Antibody variants against a bacterial TNase-like domain-containing protein

The target is a bacterial TNase-like domain-containing protein: MNKRWPLAVLATLLLILPAHTHAKKQYGIATVSKVTSIYDADTFRVNIDGWPAIVGQHVPVRVKGVDAPEIRGKCKTEKHLARVAKQFTVEQLRTAKEIRLTNIERGKYFRLLADVEIDGQLLADKLIKAGIARPYQGGKRETWCY

The starting antibody Fv, numbered sequentially along each chain, is: VH: QVQLQESGPGLVKPSETLSLTCTVSGFSVTSYNNHWVRQAPGKGLEWLGVIAYNGNTDYNTPFTSRLTISVDTSKNQFSLKLSSVTAADTAVYYCARLKYPGFDHWGQGTLVTVSS VL: EIVLTQSPDFQSVTPKEKVTITCRASQSVLGILHWYQQKPDQSPKLLIKHAALLQSGIPSRFSGSGSGTDFTLTINSLEAEDAATYYCQQSFSDPWTFGQGTKLEIK

Co-folded model of the target and the binder:
């Protein structure tokens, strides 16, 4: 009489060794629910309703990849440029239909460093193109006082 | 020490491609946004477009189908190609650097005449 | 597209007088407006950036003011070397645009 023997299939687990990387941690994508305050051209606070409230309310955001003049800069030139640059960011954020944070990095004190997309365009690129901020990837910051 | 210098043919036939090169010195072409601006004889300035520090381009609306701006980092140059030219494209062509916040250095300009 | 309209198109002026040139934008450019001087057969030269900031190396007789849609370039005590064409330029919105120019001549 025919008896079928069960075949035990041994699954060989391949050990996949992770590639050694030094890339900074990034935390995906977030849609901004509300801009709650704007400090200057590259720094503002937002609500992210999809996050737990303790981390998603009044979240400070720094725009990645730019150096903008500071509102409390050391000279009259920098202070003037900072006011113009802030007005530009206010206009971009106020008229935006969708604001997304991408490539999010976490800094100290719950500050986010992120690419800020306004209706599919990077705010960093808009600021640099308008001549009111500089490309910046770290290192020594150039003076705004000429 | 910062310099920009336009070069290219001064005479181009109608329907052909105008091609210019801007050679820069005293800075890296990848450190700033670099622009093309033109001026028809006796007329005002017209912005043509930009190649940004990251290689992205943007063109003035009438030129989007005819204009290409490119960069050659090994030669520290950026270039303009304007296809299908007519007499209306006769102008002095300037390359200019945007250093925040403005066009702080310009080339001397080169006259390009579009004529049979 | 933002149209910049300068006034006047042309002005003949006496040395040492005060000169005012205006630039009106068809919509707000905030303060992202610049002024250039161009002498015959020369490249444009940046004078004023962001409405009011004097470029390094430009004489203090030049000044700028305004925001939004209305901007002014002022030359206090005009000198003979100031005979040139002056352009405003906005970099707030694509495409970037220049005013039509204001030509100053010395009487």
């Amino acid at each position: 009489m025919n008896k079928r023997w069960p075949l035990a299939v041994l699954a060989t687990l391949l050990l996949i060794l992770p590639a050694h990387t030094h890339a900074k941690k990034q935390y995906g994508i977030a849609t901004v629910s509300k801009v709650t305050s704007i400090y200057d051209a590259d720094t503002f606070r937002v609500n992210i309703d999809g996050w737990p409230a303790i981390v998603g309310q009044h979240v400070p955001v720094r725009v990645k990849g730019v150096d903008a003049p500071e509102i409390r800069g050391k000279c009259k030139t920098e202070k003037h440029l900072a006011r113009v640059a802030k007005q530009f960011t206010v206009e971009q954020l106020r008229t935006a239909k969708e604001i997304r944070l991408t490539n999010i990095e976490r800094g100290k004190y719950f500050r986010l460093l992120a690419d800020v997309e306004i209706d599919g365009q990077l705010l960093a690129d808009k600021l640099i193109k308008a001549g009111i901020a500089r490309p910046y990837q770290g290192g020594k910051r150039e003076t705004w006082c000429y | 020490q910062v310099q920009l210098q336009e070069s290219g043919p001064g005479l181009v036939k109608p329907s052909e491609t105008l091609s210019l090169t801007c050679t820069v010195s005293g800075f890296s072409v990848t450190s700033y946004n670099n622009h093309w601006v033109r001026q028809a004889p006796g007329k005002g300035l017209e912005w043509l477009g930009v190649i940004a520090y990251n290689g992205n381009t943007d063109y003035n609306t009438p030129f989007t189908s005819r204009l290409t701006i490119s960069v050659d980092t090994s030669k520290n140059q950026f270039s303009l190609k304007l296809s299908s030219v007519t007499a209306a494209d006769t102008a002095v062509y300037y390359c200019a650097r945007l250093k925040y916040p403005g066009f702080d250095h310009w080339g001397q300009g080169t006259l390009v005449t579009v004529s049979s | 597209e933002i149209v910049l309209t300068q006034s006047p198109d042309f002005q003949s002026v006496t040395p040492k007088e005060k000169v005012t040139i205006t630039c009106r934008a068809s919509q707000s450019v905030l303060g992202i407006l610049h002024w250039y001087q161009q002498k015959p057969d020369q490249s444009p030269k940046l004078l004023i950036k962001h409405a009011a900031l004097l470029q390094s190396g430009i004489p203090s007789r030049f000044s700028g003011s305004g925001s939004g849609t209305d901007f002014t370039l002022t030359i206090n005590s005009l000198e003979a070397e100031d005979a040139a064409t002056y352009y405003c330029q906005q970099s707030f919105s694509d495409p970037w645009t220049f005013g039509q120019g204001t030509k100053l001549e010395i009487k």

All structures and outcomes here are a model's predictions, and none comes from an experiment.

What happens when heavy p.Leu98Tyr and p.Tyr100Leu are made together in CDR-H3? The mutant is far less likely to bind, by the model, than the start. Heavy Leu98 originally grazes target Ile128, Lys129 and Gly131, while heavy Tyr100 rests against target Gly131, Ala133, Arg134, Pro135 and Trp144. The mutant cannot be placed reliably, so its contacts are unknown and neither change can be blamed alone.

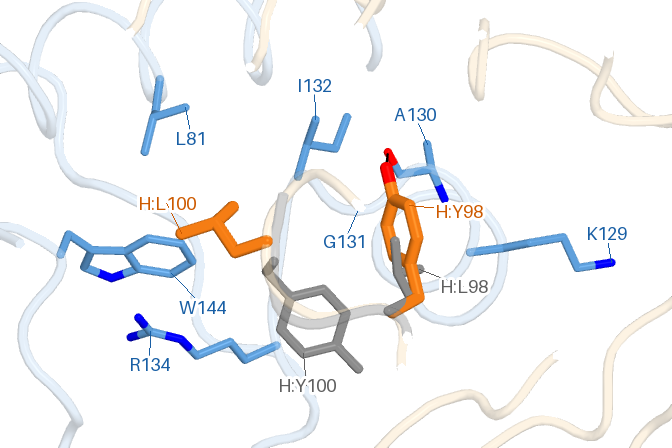
Heavy p.Leu98Tyr and p.Tyr100Leu, with old side chains gray, new ones orange, and target residues including Lys129, Gly131, Arg134 and Trp144 blue. Here and below, any dashes link polar atoms that lie close in one sampled model; only those that persist from model to model count as bonds in the text.

What does heavy p.Asn54Lys do in CDR-H2? The modelled interface holds steady, and the start remains the running best. A faint contact with target Asp125 becomes a salt bridge, while heavy Tyr100 trades packing on target Arg134 for Leu81 and Ile132. The new charge pair may only just repay the cost of shedding water.

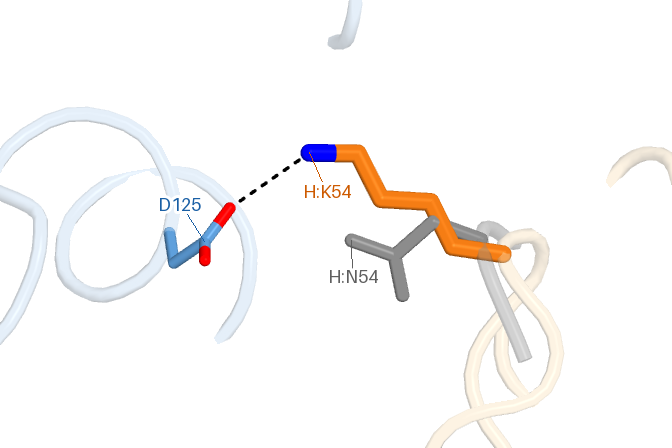
Heavy p.Asn54Lys beside target Asp125.

How does heavy p.Pro101Gly fare in CDR-H3? The modelled interface improves greatly, and this mutant becomes the running best. Proline sits against target Gly131, whereas glycine only brushes Ala130 and Gly131. Light His50 gains a hydrogen bond to the backbone of target Gly131, and light Ser91 loses one to that of target Ala130. Removing the rigid proline ring plausibly lets the antibody settle more comfortably around this target loop.

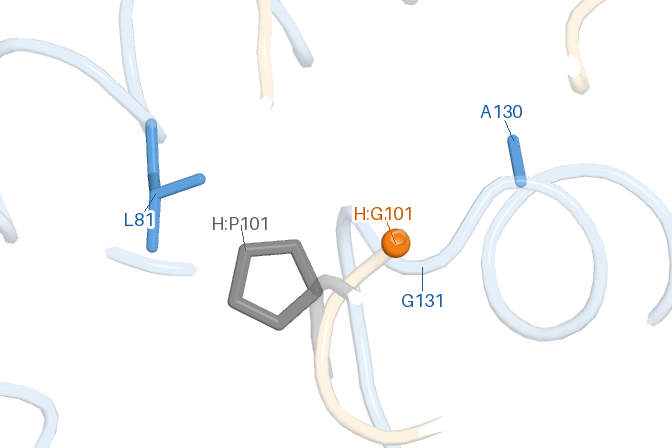
Heavy p.Pro101Gly with target Leu81, Ala130 and Gly131.

What comes of a larger ring in CDR-H2, with heavy p.Tyr53Trp? By the model, the mutant is about as likely to bind as the running best, and it is set aside. Tryptophan lies against target Ile128 and Pro135 just as tyrosine does, so its extra surface finds no new partner.

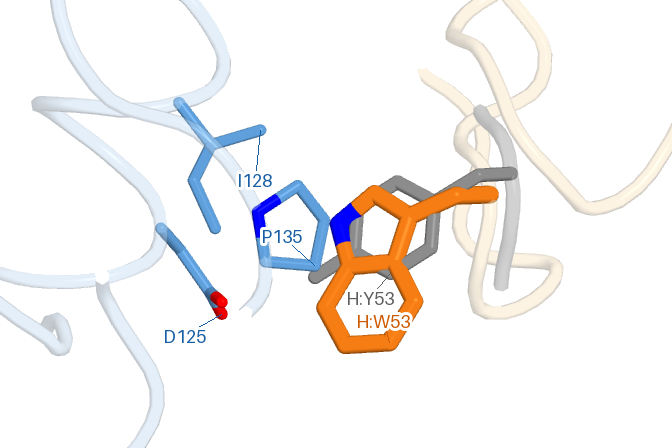
Heavy p.Tyr53Trp with target Asp125, Ile128 and Pro135.

How does the interface respond to heavy p.Asn33Asp in CDR-H1? This mutant is less likely to bind, by the model, and is dropped. Both side chains make only glancing contact with target Lys129, and the acid forms no salt bridge with it. The contacts do not explain the loss, though an unpaired charge near the interface could be costly.

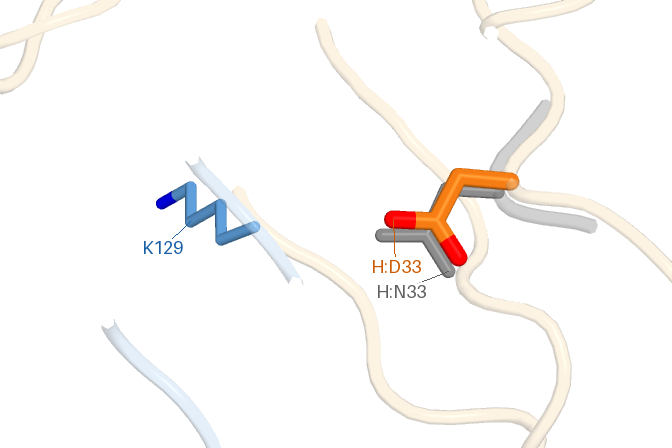
Heavy p.Asn33Asp near target Lys129.

What about a smaller ring in CDR-H2, with heavy p.Tyr53His? The modelled interface is essentially unchanged, and tyrosine stays. Histidine keeps the packing against target Ile128 and Pro135. Three different aromatic residues serve about equally here, suggesting that a flat ring matters more than its size.

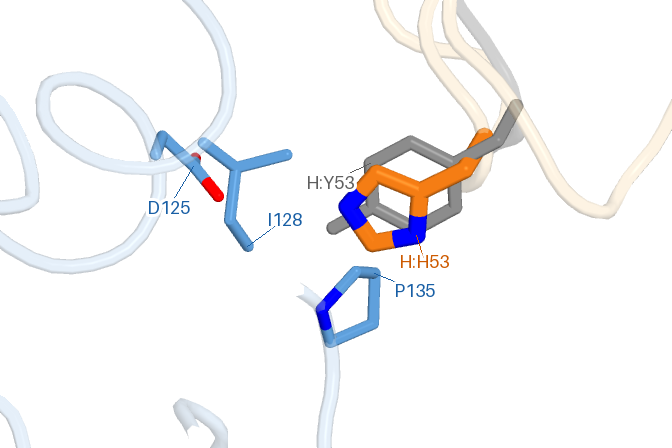
Heavy p.Tyr53His with target Asp125, Ile128 and Pro135.

What is the effect of light p.Phe92Tyr in CDR-L3? Binding is neither more nor less likely, by the model, so the change is not kept. Either ring leans on target Phe88, a natural aromatic partner, and the added hydroxyl picks up no hydrogen bond.

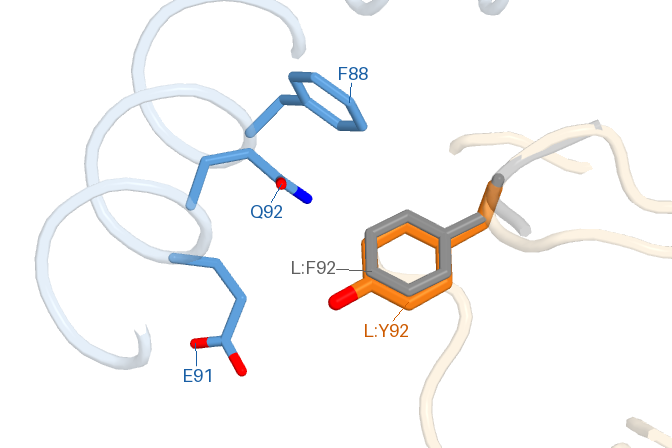
Light p.Phe92Tyr with target Phe88, Glu91 and Gln92.

Where does light p.Asp94Trp, also in CDR-L3, lead? The modelled interface deteriorates sharply, and the running best stands. Aspartate forms a salt bridge with target Lys129, while tryptophan merely lies against that lysine. Light His50 also loses its hydrogen bond to the backbone of target Gly131. Bulk appears to be a poor substitute for a complementary charge here.

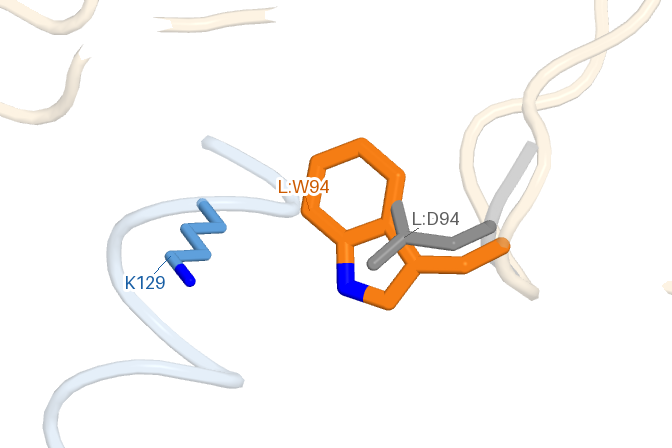
Light p.Asp94Trp beside target Lys129.

What follows when light p.Gly31Leu adds a side chain to CDR-L1? The mutant is about equally likely to bind, by the model, and glycine is retained. Leucine turns a marginal contact with target Val84 into real packing. Light His50 also reaches that valine and heavy Tyr100 reaches target Leu81, but the hydrogen bond from light His50 to target Gly131 disappears. The gains and the loss may cancel.

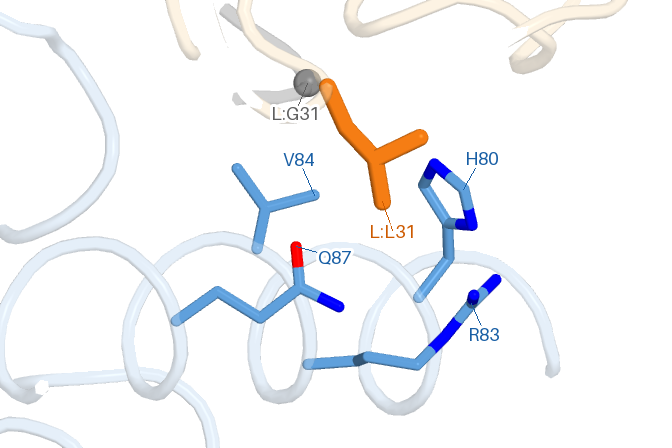
Light p.Gly31Leu with target His80, Arg83, Val84 and Gln87.

How does light p.Ala52Ile play out in CDR-L2? The modelled interface improves, and the change joins heavy p.Pro101Gly in the running best. Alanine scarcely reaches His80, on a target helix, whereas isoleucine packs against it. With no other contacts shifting, the likely explanation is that the larger nonpolar side chain fills spare room beside the histidine ring.

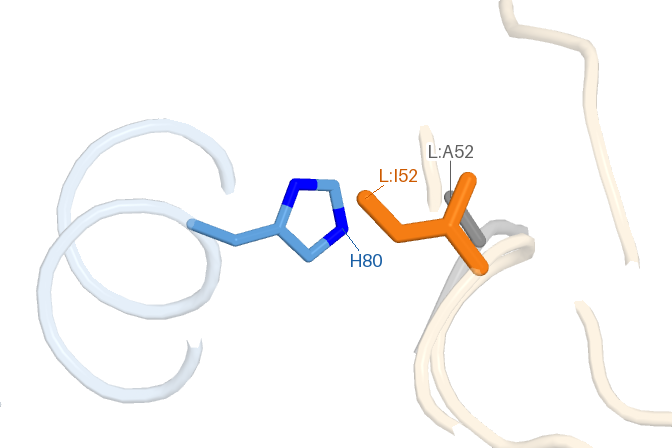
Light p.Ala52Ile beside target His80.

What do heavy p.Tyr53Ile in CDR-H2 and light p.Leu53Asn in CDR-L2 do together? The model finds this mutant less likely to bind, and neither change is carried forward. In the running best, heavy Tyr53 hydrogen-bonds to target Asp125 and covers Ile128 and Pro135, of which isoleucine keeps only Pro135. Light Leu53 spans target Thr77, His80 and Leu81, while asparagine holds only Thr77, adding a hydrogen bond to its backbone. Both sites lose packing, so either could be responsible.

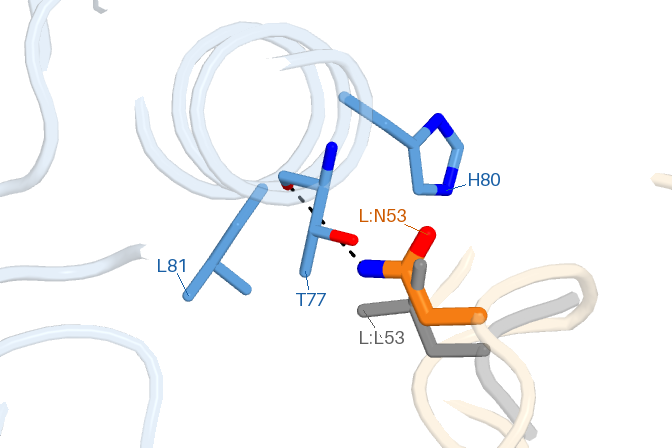
Light p.Leu53Asn with target Thr77, His80 and Leu81.

What results from light p.Leu30Ile in CDR-L1? The modelled interface stays level, and leucine remains. Both isomers rest on target Gln87 and Phe88, so this patch of helix seems indifferent to where the side chain branches.

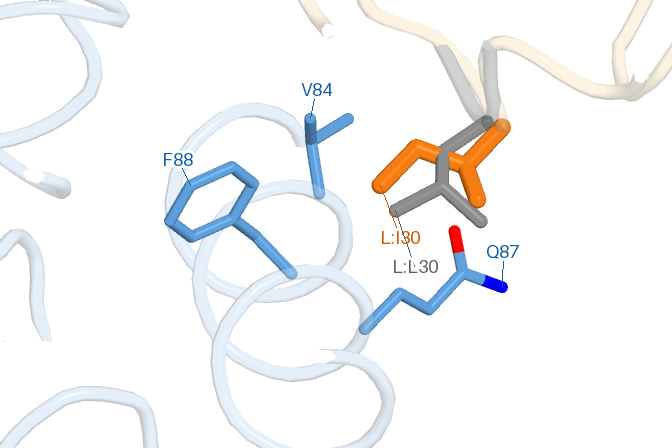
Light p.Leu30Ile with target Val84, Gln87 and Phe88.

How does CDR-H2 take a positive charge, with heavy p.Tyr53Arg? Binding becomes far less likely, by the model, and the change is discarded. Arginine keeps the contact with target Pro135 but gives up the packing on Ile128 and the hydrogen bond to Asp125. It forms a salt bridge with target Glu142, yet also presses against target Arg134, which loses its hydrogen bond with heavy Tyr100. Repulsion between the arginines, along with the lost ring, probably outweighs the new bridge.

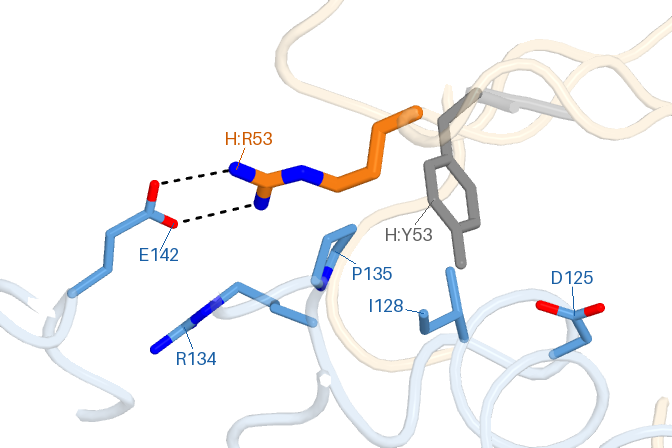
Heavy p.Tyr53Arg with target Asp125, Ile128, Arg134, Pro135 and Glu142.

What does light p.Leu53Thr do in CDR-L2? The modelled interface neither improves nor deteriorates, leaving the running best in place. Threonine keeps target Thr77 but lets go of His80 and Leu81, and heavy Tyr100 loses its hydrogen bond to target Arg134. In possible compensation, heavy Asp58 packs against target Lys129, light Ile32 meets target Ile132, and light Ser91 bonds to the backbone of target Ala130. This tolerance hints that heavy p.Tyr53Ile hurt the earlier double mutant, although threonine is not asparagine.

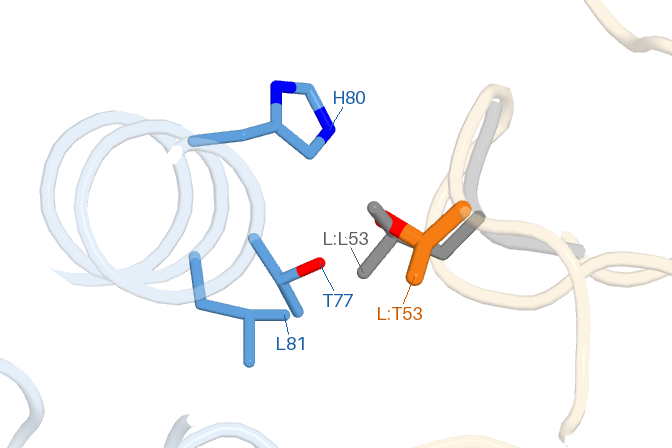
Light p.Leu53Thr with target Thr77, His80 and Leu81.

How does light p.Asp94Tyr fare in CDR-L3? The modelled interface deteriorates greatly, so aspartate stays. As with tryptophan, the salt bridge to target Lys129 gives way to simple packing. This time no other contact is lost, which strengthens the inference that the charge pair itself matters.

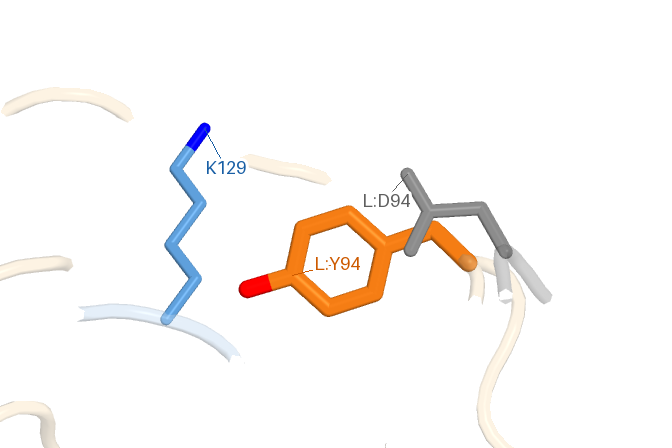
Light p.Asp94Tyr beside target Lys129.

What happens when heavy p.Asn33Gln in CDR-H1 is paired with heavy p.Tyr100Asp in CDR-H3? The mutant is more likely to bind, by the model, and becomes the running best. Heavy Asn33 only skims target Ile128 and Lys129, but glutamine, one carbon longer, hydrogen-bonds to both backbones and packs against the lysine. Heavy Tyr100 hydrogen-bonds to target Arg134 and lies against Trp144 and Tyr146. Aspartate instead makes a salt bridge with Arg134 and a hydrogen bond to Tyr146, while still touching Trp144. Heavy Asp58 gains packing on target Lys129, and a backbone hydrogen bond between heavy Gly101 and target Gly131 is lost. Both changes add plausible polar contacts, but neither is tested alone, so the credit cannot be divided.

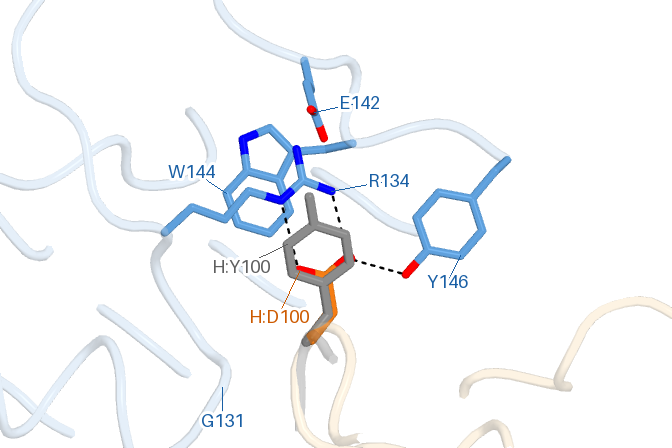
Heavy p.Tyr100Asp with target Gly131, Arg134, Glu142, Trp144 and Tyr146.

The overall best design carries heavy p.Asn33Gln, p.Tyr100Asp and p.Pro101Gly with light p.Ala52Ile. Its interface is confidently predicted, and by the model it is far more likely to bind than the start.

Its sequence is: VH: QVQLQESGPGLVKPSETLSLTCTVSGFSVTSYQNHWVRQAPGKGLEWLGVIAYNGNTDYNTPFTSRLTISVDTSKNQFSLKLSSVTAADTAVYYCARLKDGGFDHWGQGTLVTVSS VL: EIVLTQSPDFQSVTPKEKVTITCRASQSVLGILHWYQQKPDQSPKLLIKHAILLQSGIPSRFSGSGSGTDFTLTINSLEAEDAATYYCQQSFSDPWTFGQGTKLEIK

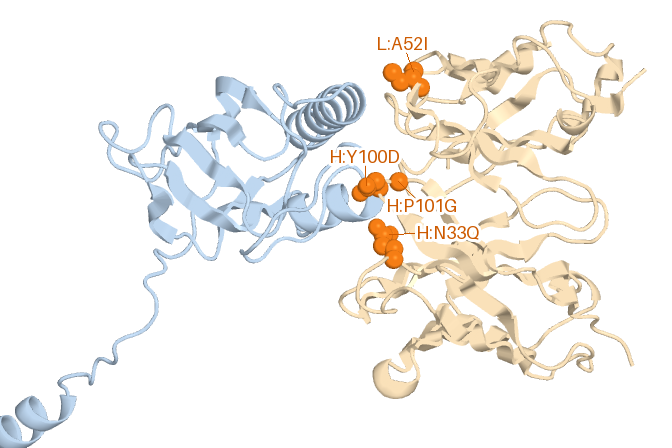
The whole final complex, with the target pale blue, the antibody pale orange and the side chains that differ from the start as orange spheres.

The predictions favor a binder that meets the target's Lys129 and Arg134 with acids. Target Lys129 takes salt bridges from light Asp94 and heavy Asp58, with light Trp96 packed alongside. Heavy Asp100 at target Arg134 and heavy Gln33 at the backbone of target Ile128 and Lys129 are favored as a pair. Next to target Gly131, glycine at heavy 101 is strongly preferred to proline.

Elsewhere the predictions favor nonpolar packing: an aromatic ring at heavy 53 over target Ile128 and Pro135, and isoleucine rather than alanine at light 52 against target His80. Light Leu30, Ile32, His50, Leu53 and Phe92 cover the target's helical face from Thr77 to Glu91, with some latitude at light 30, 53 and 92. The things to avoid are an aromatic in place of light Asp94, an arginine at heavy 53 beside target Arg134, an aspartate at heavy 33, and the combinations of heavy Tyr98 with heavy Leu100 or heavy Ile53 with light Asn53.